User: How does a small helical binder cover a surface that mixes exposed hydrophobic side chains with positive charges? The target is the basic phospholipase A2 homolog Tpu-K49a from Craspedocephalus puniceus.

Target sequence: SVIQLGKMILQETGKNPVKYYGAYGCNCGPLGRRKPLDATDRCCYMHKCCYKKLTDSNPIKDRYSYSWENKAIVCKEKNPRLKEMCECDKAVAICFRENMRTYNKKERINTKIFCKKTPEPC

Starting minibinder: SIEEQVLILVQWFADKKDKGTFTLKEYMKLMKIFKKNLELYDKFVDYLNKERPDLWIFLLQVRFGQ

Predicted starting complex, target first:
Amino acid sequence: SVIQLGKMILQETGKNPVKYYGAYGCNCGPLGRRKPLDATDRCCYMHKCCYKKLTDSNPIKDRYSYSWENKAIVCKEKNPRLKEMCECDKAVAICFRENMRTYNKKERINTKIFCKKTPEPC
Amino acid sequence: SIEEQVLILVQWFADKKDKGTFTLKEYMKLMKIFKKNLELYDKFVDYLNKERPDLWIFLLQVRFGQ
């Protein structure tokens, strides 16, 4: 669920998921995929690509089983579709952590007005 | 004051959520406001987290849900 995604982001980055990643760049937020501006923005782009592969799933409401073990997210879900969702959320949380070095504070809130609609393919 | 602006925005946001009228258009208007005033954004999110966790969860859904 989106609550579990938010928790994963907090666990991996130590940052408030809404403040830091909720409106970042062209791809972190409610719009469809756009051309990524930087590595953090590409994390969100790839997360949307990951969700596009899911079928018969609701990323907002559907809960999966995961735990925080040895400072790592471990997806424990047995249902394959829900496990795939869990792995999508895990991947974006790790991606945010791995790319914090290039996080651009000026992109933290992007109005999306200047984002280009010709995204690279998944 | 910034605290008064936060309360005005929270009331507006709550009204939109309660009436089911918070759309992408409203989200974009809100982001334009916050882009011009990052302190207002941070205080708005902090207020929701502390005082209106139901609205904080809703905001999380809007931003990370498709």

Advisor: It has to shield nonpolar patches while leaving charged groups either water or a partner. All structures and binding outcomes here come from computation, not experiment.

User: Each candidate makes a substitution in the working design, the best binder so far. What does L38->E do?

Advisor: The modelled interface improves. In binder helix 3, leucine rests against target I109; glutamate keeps that contact and adds a salt bridge to target R108, the likely source of the gain. Binder F34 and Y41 also gain contacts with target I109 and R108 respectively, while binder K35 loses its hydrogen bond to the I109 backbone. E38 enters the working design.

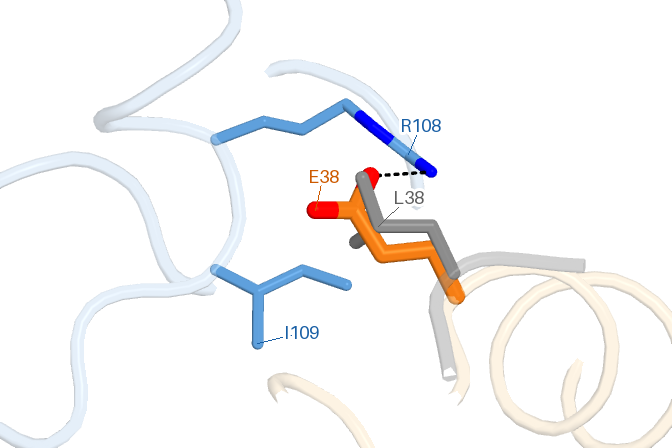
L38->E beside target R108 and I109, with the old side chain gray, the new one orange and target residues blue. Each close-up shows one of several predicted models, with close polar atoms joined by dashes; a bond that most other predictions lack is treated as absent in the text.

User: And N49->D, further along that helix?

Advisor: The predicted effect is neutral. Neither side chain holds a lasting contact with the target, so the added charge finds no partner. N49 stays.

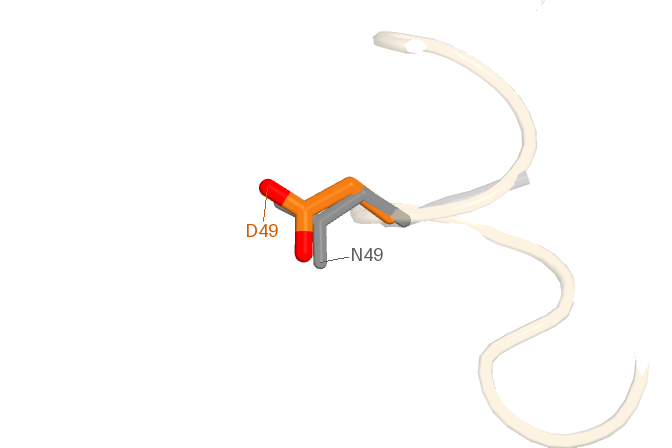
N49->D, with no target residue near enough to draw.

User: What about M31->Q in helix 2?

Advisor: The modelled interface holds level, and M31 stays. Methionine only grazes target A23, I109, N110 and T111, whereas glutamine hydrogen-bonds to the N110 backbone. Losses elsewhere may offset this: binder Y41 leaves target R108, and binder L60 trades target V18 for I3.

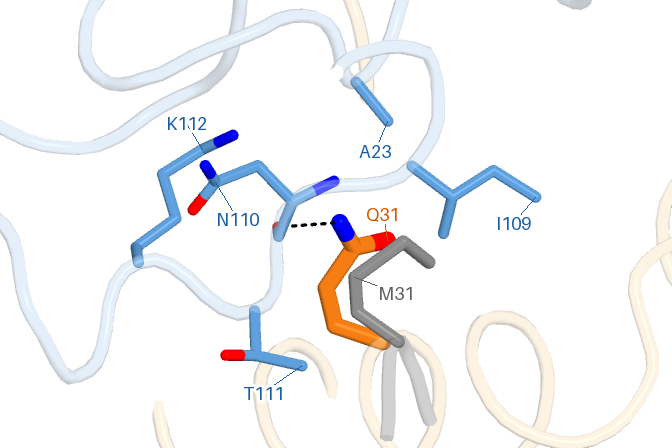
M31->Q among target A23, I109, N110, T111 and K112.

User: How does W56->Y fare in helix 4?

Advisor: Its predicted effect is positive, and Y56 joins the working design. Both rings lie against target V18, so that contact does not explain the gain. The smaller ring with its hydroxyl may fit this spot better.

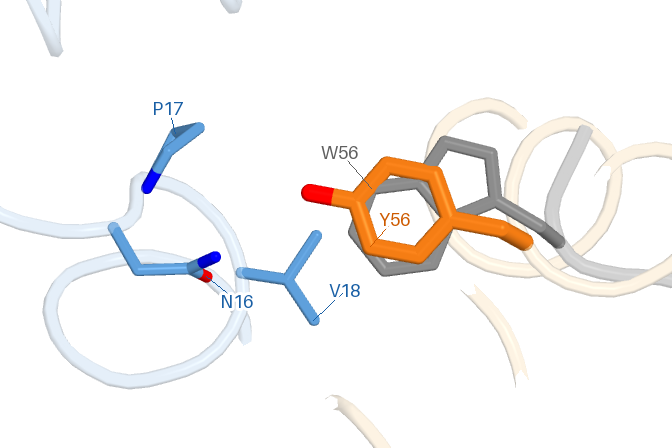
W56->Y beside target N16, P17 and V18.

User: And F64->M in the same helix?

Advisor: The predicted effect is neutral, so F64 remains. Phenylalanine touches target V2, L5, I9, P17, Y21 and G22. Flexible methionine keeps V2 and L5 and reaches Y51 and P59, apparently exchanging one hydrophobic fit for another.

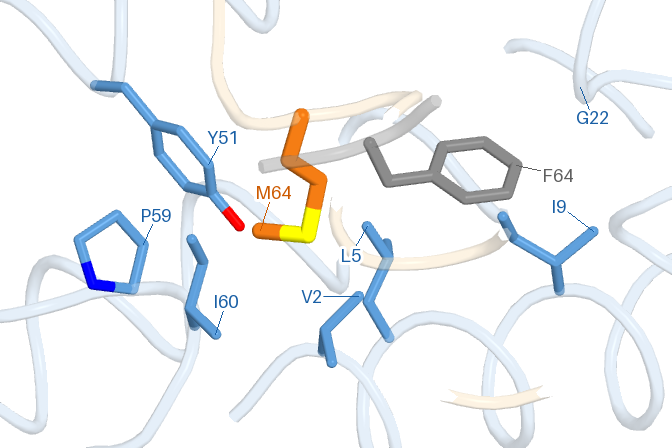
F64->M among target V2, L5, I9, G22, Y51, P59 and I60.

User: What follows from D46->W in helix 3?

Advisor: The modelled interface deteriorates. Aspartate forms a salt bridge with target K19, while tryptophan finds no stable partner. Binder V45 also loses K19, and a new contact between binder M28 and target K112 evidently does not compensate. D46 is retained.

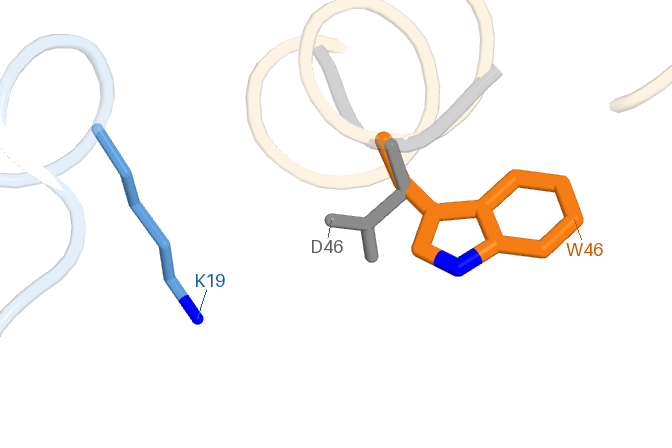
D46->W beside target K19.

User: And next door, V45->I?

Advisor: The modelled interface is about as good as before. Both branched hydrophobic side chains sit against target V18 and K19, so an extra carbon seems tolerated. Binder Q66 picks up target P30, but V45 stays.

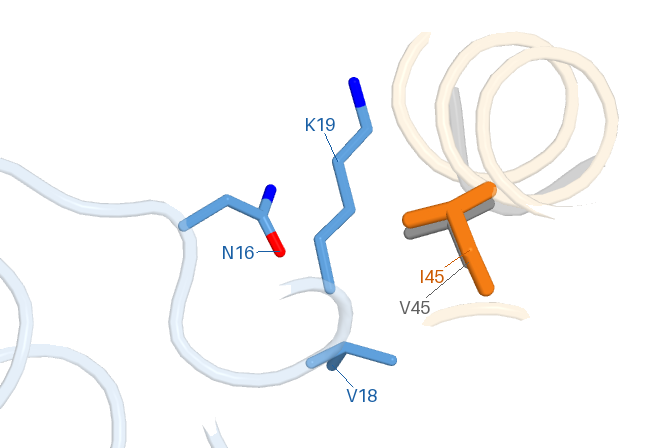
V45->I beside target N16, V18 and K19.

User: What does K32->V do in helix 2?

Advisor: This candidate has a neutral predicted effect and is set aside. Lysine touches target T111 and I113, valine only T111, suggesting that the I113 contact adds little.

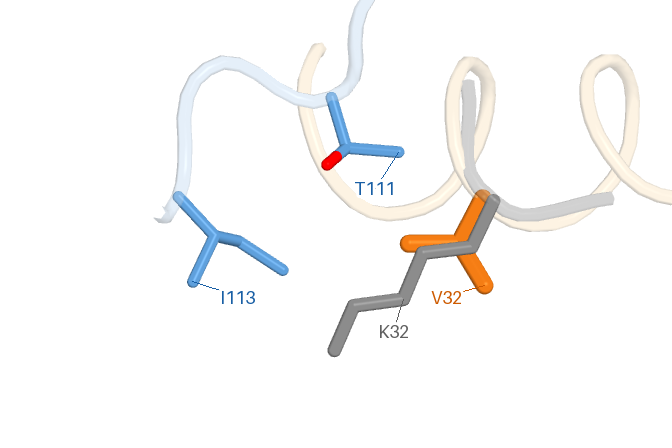
K32->V beside target T111 and I113.

User: And L24->N, earlier in that helix?

Advisor: The modelled interface neither improves nor deteriorates, so L24 remains. Leucine covers target P30 and L31, while polar asparagine keeps only L31. Binder Q66 takes up P30, and binder K32 loses target T111.

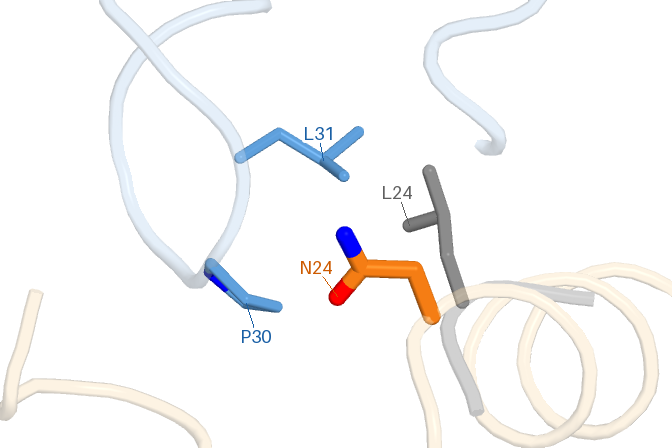
L24->N beside target P30 and L31.

User: What about D42->Q in helix 3?

Advisor: The predicted effect is strongly negative. Glutamine still leans on target K19 but, being uncharged, loses aspartate's salt bridge to target R108, probably the main cost. Binder K35 regains its hydrogen bond to the target I109 backbone, and binder K32 leaves target T111. D42 stays.

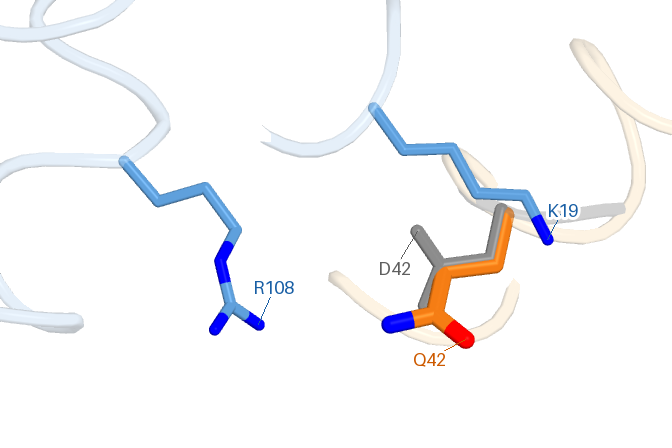
D42->Q beside target K19 and R108.

User: How does V45->Y fare?

Advisor: The modelled interface deteriorates sharply, and valine is kept. Tyrosine still contacts target V18 and K19, but binder L59 loses V18. The bulky ring may disturb the surrounding fit, even though binder Y41 gains a hydrogen bond to the K19 backbone and binder M28 reaches target K112.

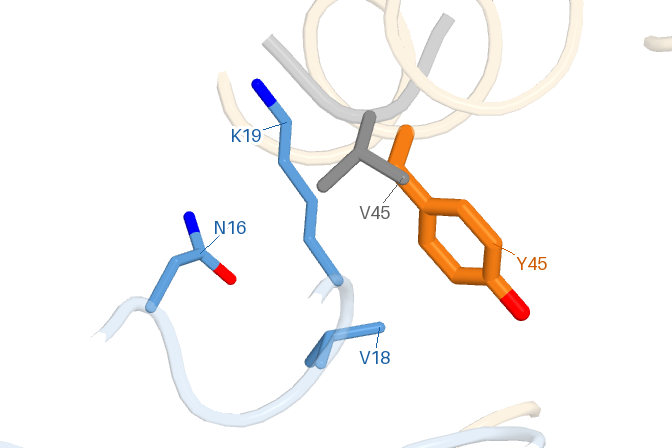
V45->Y beside target N16, V18 and K19.

User: And F34->N in helix 2?

Advisor: There is a large negative predicted effect. Either residue touches target I109, but binder Y41 loses both its hydrogen bond to the target V18 backbone and its contact with K19, and binder K32 loses target T111. The phenylalanine ring may help position Y41, and it stays.

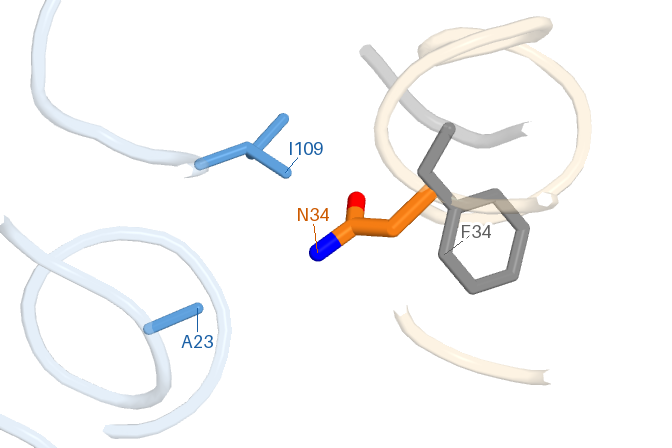
F34->N beside target A23 and I109.

User: What does V45->Q do?

Advisor: The modelled interface deteriorates. Glutamine keeps target V18 but loses K19, while binder I57 and L59 leave target I3 and V18 respectively. With isoleucine tolerated and tyrosine disfavored, this position seems to need a compact hydrophobic residue. V45 remains.

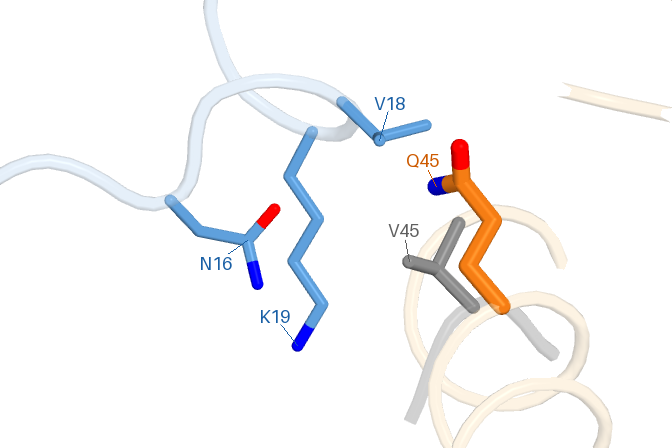
V45->Q beside target N16, V18 and K19.

User: And N49->S?

Advisor: Its predicted effect is neutral. In the current working design, asparagine just brushes target N16, and serine has no consistent contact, so little seems at stake. Binder Q66 gains target P30, but N49 stays.

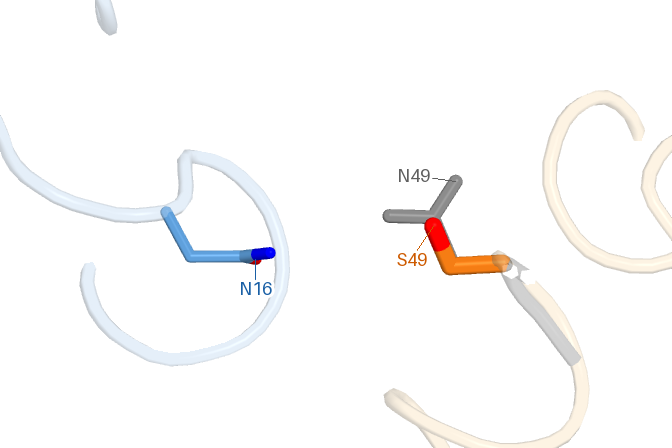
N49->S near target N16.

User: What about K32->T?

Advisor: The modelled interface holds steady, and K32 is kept. Threonine gives up target I113 and only skims T111, while binder Q66 gains target P30. As with valine, lysine's reach appears dispensable.

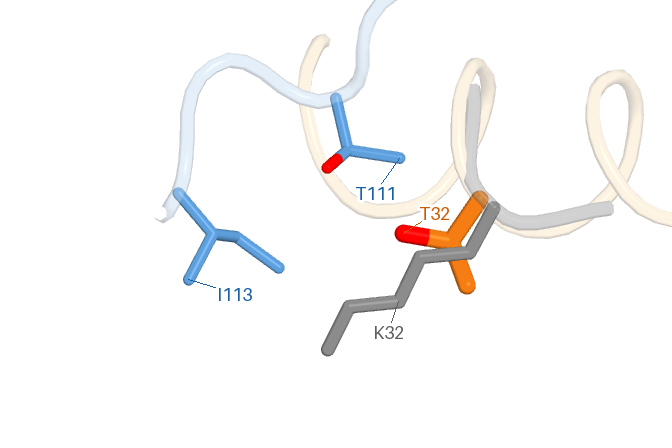
K32->T beside target T111 and I113.

User: How about L24->Y?

Advisor: The predicted effect is neutral, leaving the working design as it is. Tyrosine retains target L31 but loses P30, so the larger ring brings no evident benefit.

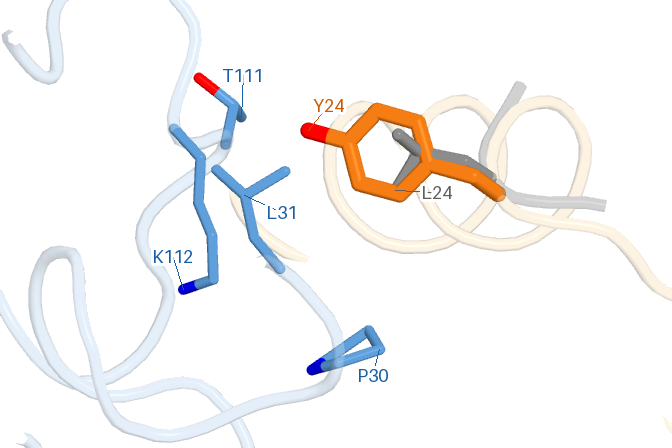
L24->Y among target P30, L31, T111 and K112.

User: And R63->M in helix 4?

Advisor: The modelled interface improves, and M63 is carried forward. Both residues lie against target V18 and G22. Arginine's hydrogen bond to the V18 backbone goes, a backbone-to-backbone bond with target G29 appears, and binder Q66 meets target P30. An uncharged side chain may settle more easily against this basic protein.

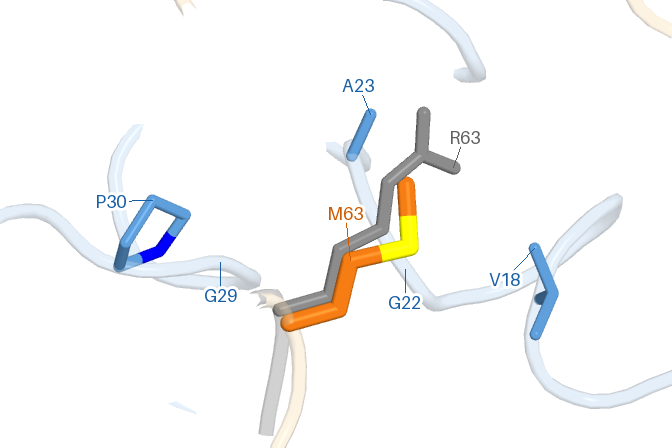
R63->M among target V18, G22, A23, G29 and P30.

User: With M63 in place, what does L24->N do?

Advisor: The predicted effect is again neutral. Asparagine keeps target L31 and loses P30, as before, and L24 stays.

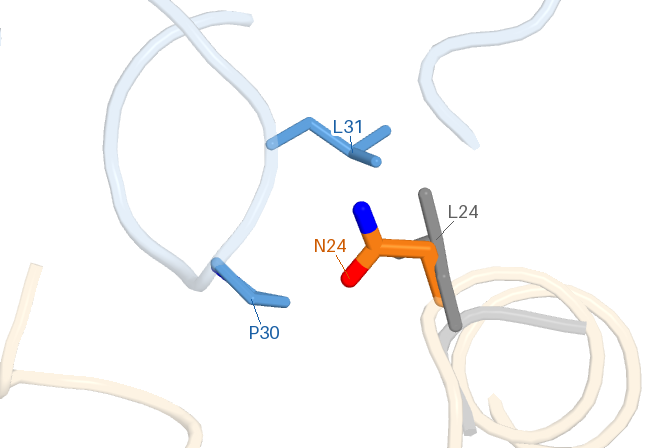
L24->N beside target P30 and L31.

User: Which design is best overall?

Advisor: The one combining L38->E, W56->Y and R63->M. Its modelled interface improves greatly on the start and is predicted with confidence.

Final sequence: SIEEQVLILVQWFADKKDKGTFTLKEYMKLMKIFKKNEELYDKFVDYLNKERPDLYIFLLQVMFGQ

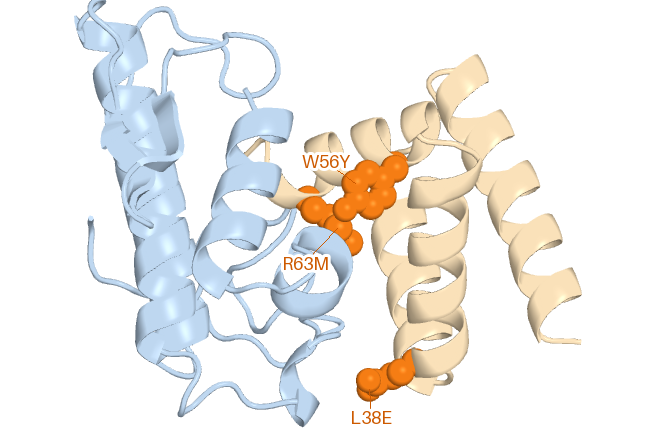
The final complex, with the target pale blue, the binder pale orange and side chains that differ from the start as orange spheres.

User: What does this target want from a binder?

Advisor: The predictions favor acidic side chains on helix 3 where they reach a positive partner: binder E38 and D42 at target R108, and binder D46 at target K19. Around target V18, they favor a compact hydrophobic residue at binder position 45, methionine over arginine at 63, and tyrosine over tryptophan at 56, which in the final model also hydrogen-bonds to target N16.

Binder F34 rests on target I109 and may support binder Y41. Position 64 accepts phenylalanine or methionine against the hydrophobic patch around target L5, while binder positions 24, 31, 32 and 49 tolerate the substitutions tried. The predictions argue against removing the acids at 42 or 46, placing a bulky or polar residue at 45, or replacing the ring at 34 with a small polar side chain.